Shaping a Minibinder to a TOBE Domain Protein

A phenylalanine projects from a short helix near the N terminus of the target, a TOBE domain-containing protein from Alphaproteobacteria. Around it lies a largely hydrophobic site, bordered by strands and the two chain ends, against which a 63-residue helical minibinder is placed. All structures and effects of edits described here are computed predictions, not measurements.

Target sequence: MNRFVADFVGETNFLPVEVLAAHPGQATVRTPFGQVMRVPAPAGIVTGQATLSVRPEKVNLGDQAPVGAFQATVVNKNYMGGYTHYLLSAHGVELRGSRRNASRDGDAIQVGSTVPAGFSEISARVLAA

Starting binder, the first lead: SESVMEKFKKRLSGDIPKKYEEAMKRAVKGEATDEDKKLIYKFRDERPDEFALFLLSYLKSNQ

Backbone model:
């Protein structure tokens, strides 16, 4: 295993999804979290199993969670100053997210708690299988 | 079995500059120079979708 490349893999969420329908430049997918979303996708995508990518800074939680959020359990957190990184778990799937810190007093989310989490349709994309 | 770079190139809708391709080839082998690493960061910034595809190809090859 090459550590340099592996570190990039660790900085990206790759989620298993099912493609339900293909459209020009997009696909309708079902996420493991029960969401049905229409997201960017490559030409020629077909129905069936695929991989969705979404960057951790686009996965928001708690009071910053987007409309259509799913419930996730906080597995771990790491304070980064202006924001906090979170490792989340939902439906047996882990994903990384973030939350902007309003002040040092704003760190209310604790490990072990269940919070709303999610990402917008424009923040994710289906990758070619 | 099919190499990381072969999987990646099959899934591209177009070509990438050879400098990025060669840097990624060396990185997959654990042989990236400091210049190669700088090029790979630049590729990520310039072409994030293609970079995500490279990472996925790497992940699937290494399971």

That phenylalanine is target F8. Below, residues belong to the binder unless marked as the target's.

The first step combines I40F, L55F and L56K. I40, in helix 3, touches target F4 and F8; in helix 4, L55 meets target F8, V9 and F14, and L56 meets target F14, T51 and L127. Predicted binding falls far below that of the current lead. No reliable pose emerges, perhaps because two rings crowd the site while lysine brings charge into a hydrophobic patch.

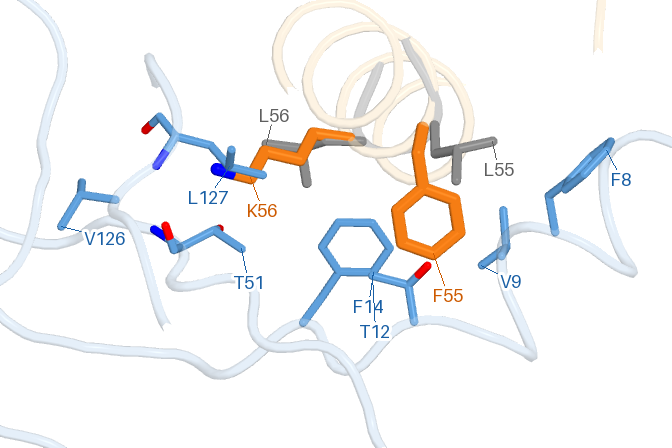
L55F and L56K overlaid on the earlier pose near target F8, F14 and L127, with old side chains gray, new ones orange and target residues blue. Throughout, dashed lines are the polar contacts of just the one model drawn; the discussion ignores those that don't recur across predictions.

L55P and L56F replace the same two leucines, which share target F14. The modelled complex is much weaker. Its arrangement is uncertain, and proline, lacking a backbone amide hydrogen, may disrupt helix 4.

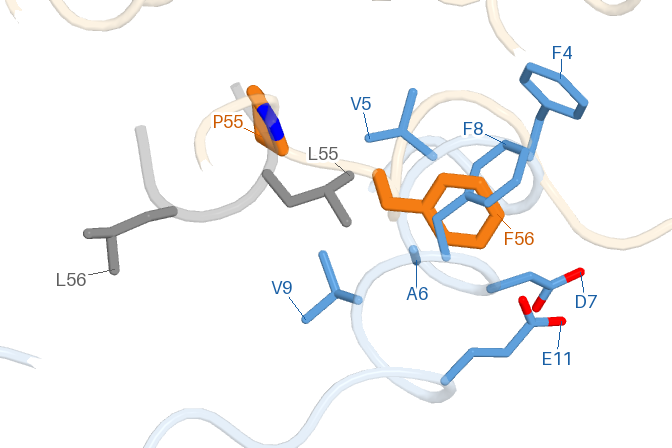
L55P and L56F overlaid on the earlier pose near target V5, F8 and V9.

Next come D49E and F54L in helix 4, where D49 forms a salt bridge with target R125 and F54 rests on target V5. Binding is predicted to weaken greatly. Without a dependable pose, it is unclear whether the longer acid or the lost ring matters more.

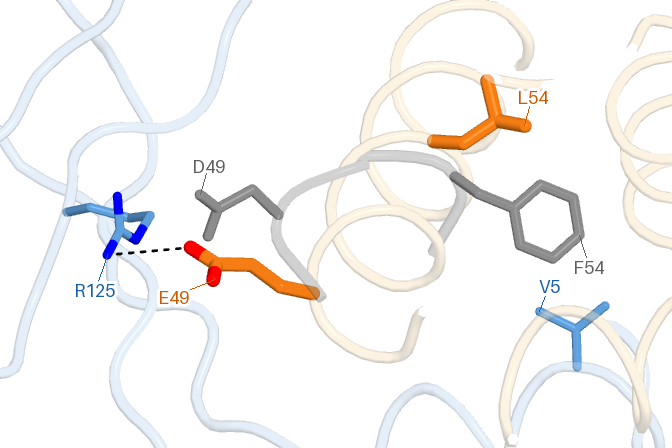
D49E and F54L with target V5 and R125.

K9R, D49W and L53V alter a helix 1 lysine with no steady target contact, the aspartate paired with target R125, and a leucine touching target A128. Predicted binding increases, and all three edits enter the current lead. W49 lies against target S53, A124 and R125, V53 meets target L127, and R9 still makes no lasting contact. The broad indole may compensate for the lost salt bridge, though no edit is tested alone.

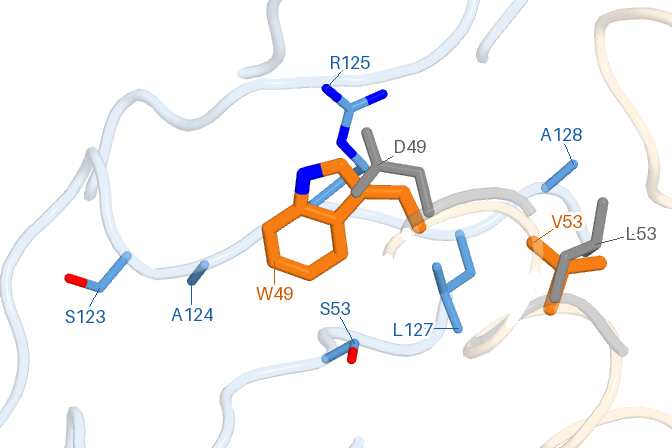
D49W and L53V with target S53, R125, L127 and A128.

I40V, A52L and F54W follow, changing residues that touch, respectively, target F4 and F8, target L127 and target V5. Expected affinity is sharply reduced. No trustworthy pose remains to show whether trimming one side chain or enlarging the other two is responsible.

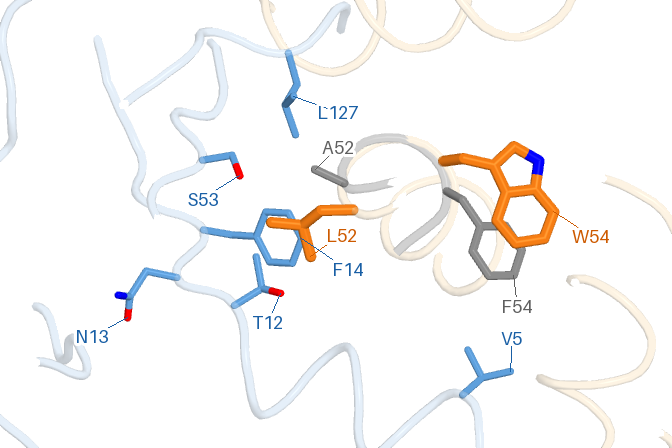
A52L and F54W overlaid on the earlier pose near target V5, T12 and L127.

The next step makes Y41N, R44E and Y58F. In helix 3, Y41 covers target F4 and F8, and R44 lies against target F8; in helix 4, Y58 touches target V5 and A6 and hydrogen-bonds to the backbone of target N2. Modelled binding weakens. N41 only grazes the two rings, E44 still meets target F8, and F58 contacts target N2, V5, A6 and V9 but lacks the hydrogen-bonding hydroxyl. I40 also leaves target F8, so poorer coverage of the aromatic pair is a plausible cause.

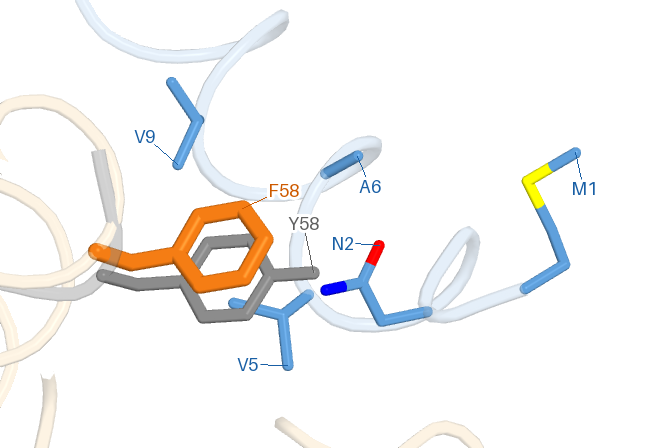
Y58F with target N2, V5, A6 and V9.

R11L and V28A act at the target's two ends: R11, in helix 1, lies against target A128 and A129, while V28, in helix 2, hydrogen-bonds through its backbone to target N2. The variant is predicted to bind far less well than the current lead. It has no convincing pose, although leucine may poorly replace a long, positive side chain beside the target's C terminus.

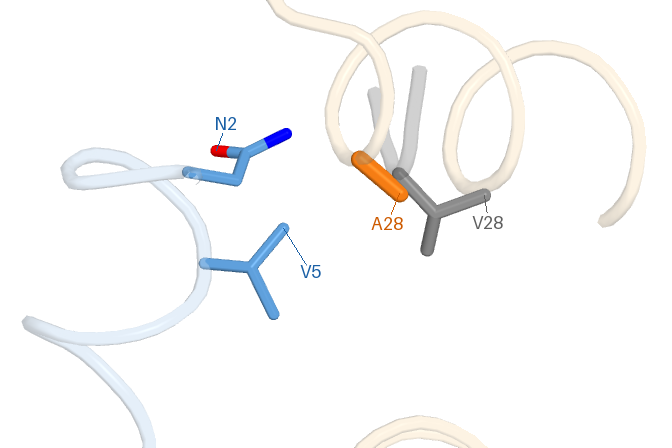
V28A overlaid on the earlier pose near target N2 and V5.

A27S and I40M change a helix 2 alanine whose backbone bonds to target N2 and the isoleucine against target F4 and F8. The computed complex is much weaker. S27 keeps the bond and reaches target F4, and M40 retains both rings. However, F54 leaves target V5, and V4, M5 and F8 of the binder replace R11 along the target's tail. This suggests a shifted fit, which the local contacts do not explain.

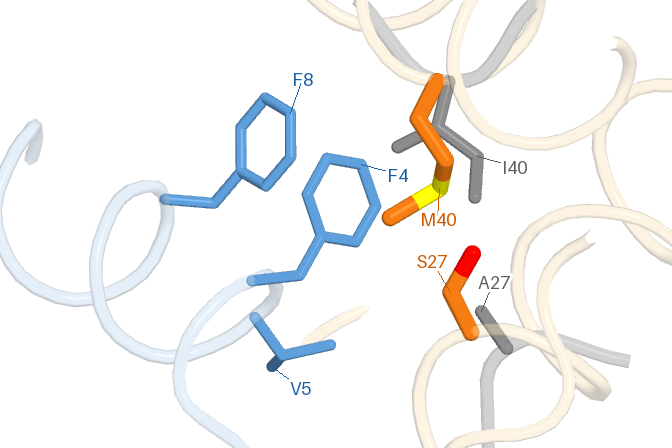
A27S and I40M near target F4, V5 and F8, with the old binder overlaid on the new pose.

W49D and A52L replace the tryptophan against target S53, A124 and R125 and the alanine against target L127. Predicted binding improves, and both edits pass into the current lead. D49 restores the salt bridge with target R125, while L52 spans target T12 and L127. Charge pairing and fuller packing may both help. The earlier loss involving A52L may therefore reflect the edits accompanying it.

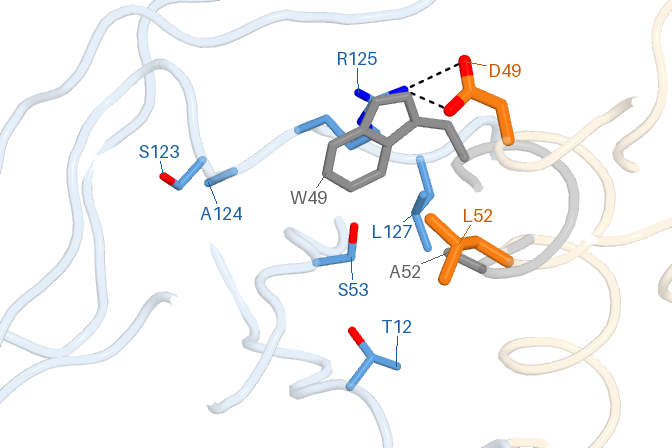
W49D and A52L with target T12, R125 and L127.

K37I, D49E and L52F then alter the helix 3 lysine lying on target F4, the partner of target R125, and the leucine across target T12 and L127. Computed binding decreases steeply, and no pose is reliable. Glutamate at 49 again accompanies a large loss, but a ring at 52 or the shorter, branched residue at 37 could equally be responsible.

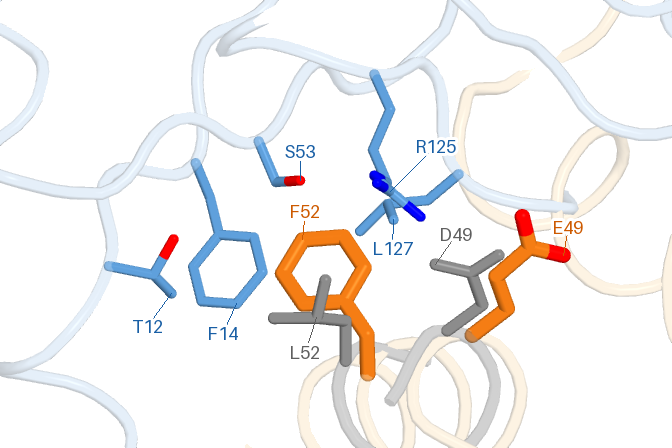
D49E and L52F overlaid on the earlier pose near target T12, R125 and L127.

V28M, R44I and L55Y come next. The V28 backbone bonds to target N2, R44 touches target F8 and now pairs with target E11, and L55 sits among target F8, V9 and F14. Predicted affinity is greatly reduced. The placement is uncertain, but isoleucine cannot form the salt bridge, and tyrosine may be too large and polar for the leucine's niche.

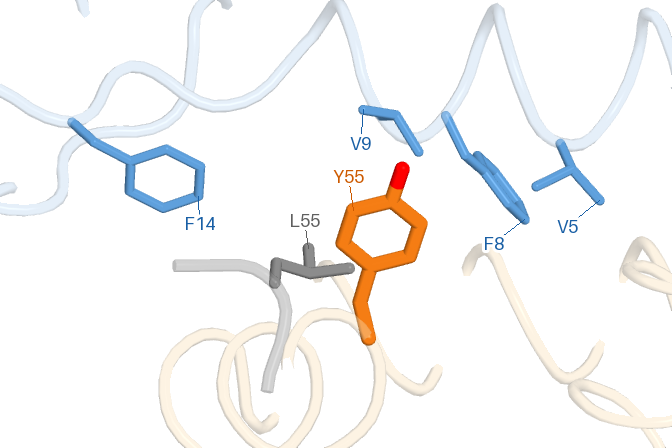
L55Y with target V5, F8, V9 and F14.

V28A and F54W are paired at positions contacting target N2 and V5, respectively. Modelled binding weakens considerably. Both new residues only brush those partners, although A27 gains target F4 and Y58 gains target M1 and a bond to the backbone of target N2. The larger indole may fit poorly over the valine, loosening the local packing.

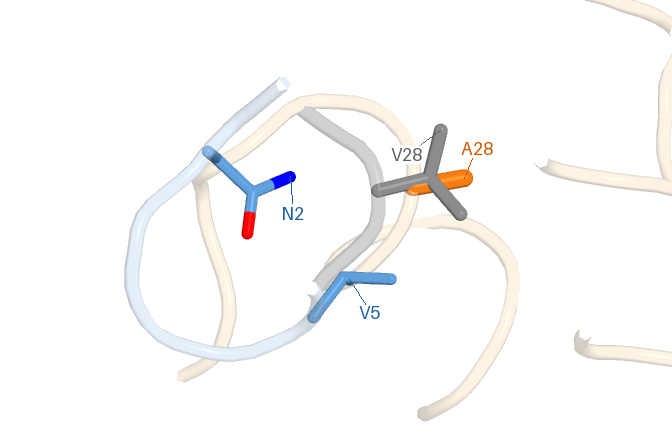
V28A with target N2 and V5.

L55Y and L59I change two leucines a helical turn apart, the first against target F8, V9 and F14, the second against target F14. Binding is expected to be far poorer than for the current lead. No credible pose results, as with every replacement of L55 so far, which suggests a closely fitted site without clearing I59 of a role.

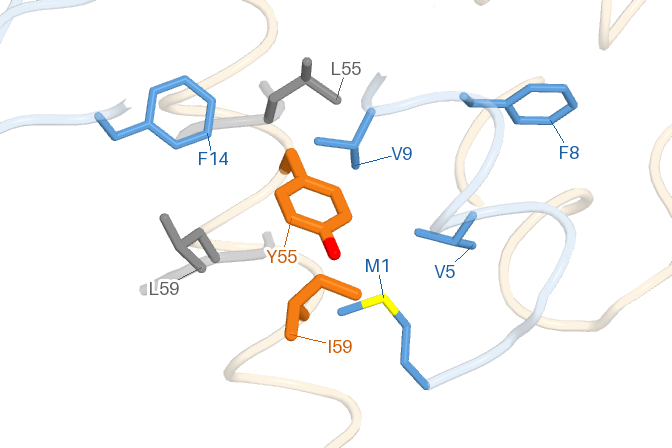
L55Y and L59I with target F8, V9 and F14.

V28A and L59K alter the valine whose backbone bonds to target N2 and the leucine on target F14. The predicted complex is tighter, and this variant becomes the current lead. K59 lies across target V9 and F14, plausibly using its hydrocarbon stem while its charge stays exposed. A28 only grazes target V5, and the backbones of loop residues G30 and A32 take over the bonding to target N2 from helix 2. The new loop contacts and the lysine's reach may outweigh the loss of the R44 salt bridge and of the contact between I40 and target F8.

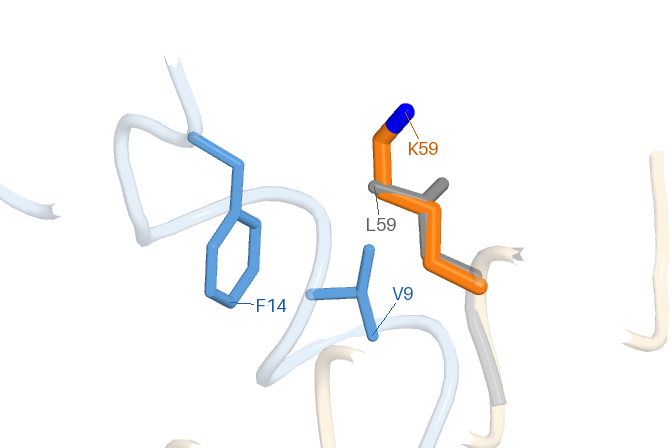
L59K with target V9 and F14.

I40F, F51L and K60H change the isoleucine on target F4, a helix 4 ring on target F8, and a lysine just reaching target T51. Binding is predicted to be greatly weakened. No pose is dependable, though crowding at 40 or lost aromatic packing at 51 could account for this.

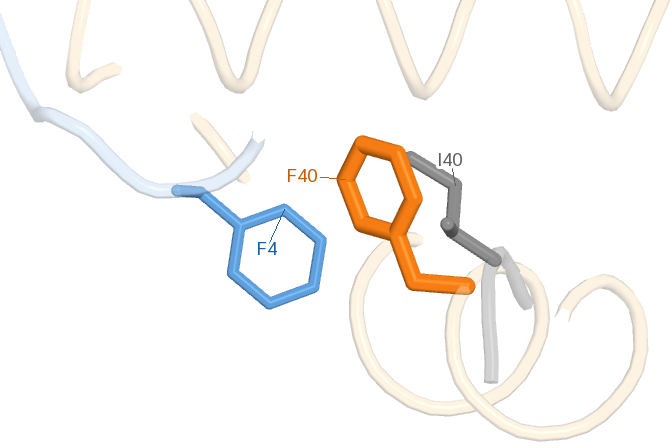
I40F overlaid on the earlier pose near target F4.

V53I and F54W enlarge a valine that skims target A128 and the phenylalanine on target V5. Predicted binding decreases. I53 only brushes target L127 and A128, and W54 keeps target V5. A27 gains target F4, but the bonding to target N2 returns from G30 and A32 to A27 and A28, so the added bulk may disturb the loop's approach.

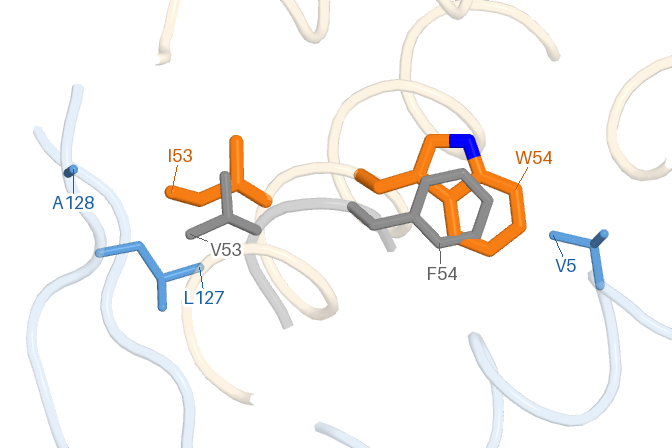
V53I and F54W with target V5, L127 and A128.

The best design overall carries K9R, V28A, A52L, L53V and L59K. Its modelled interface is confident, and it is predicted to bind far better than the starting design.

Final binder: SESVMEKFRKRLSGDIPKKYEEAMKRAAKGEATDEDKKLIYKFRDERPDEFLVFLLSYKKSNQ

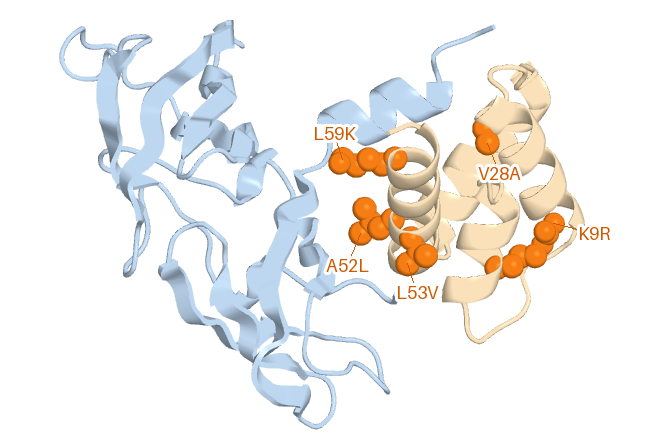
The final complex, with the target pale blue, the binder pale orange and side chains differing from the start as orange spheres.

For this target, the predictions favor close hydrophobic packing along helices 3 and 4. Target F4 and F8 are covered by aromatic Y41 and F51, branched I40, and the long stems of K37 and R44. Leucines at 52, 55 and 56 suit the surface running from target F8 and V9 through F14 to L127, while F54 and Y58 cover target V5. At the margins, the favored design places aspartate at 49 beside target R125, though tryptophan is tolerated, lysine at 59 over target V9 and F14, R11 against the target's tail, and loop backbone within reach of target N2.

The predictions argue against replacing L55 or L56, and against phenylalanine at 40, glutamate at 49 and tryptophan at 54, all of which appear only in poorer variants. These cautions are provisional because edits always come in groups: A52L and V28A both feature in large predicted losses, yet belong to the best design.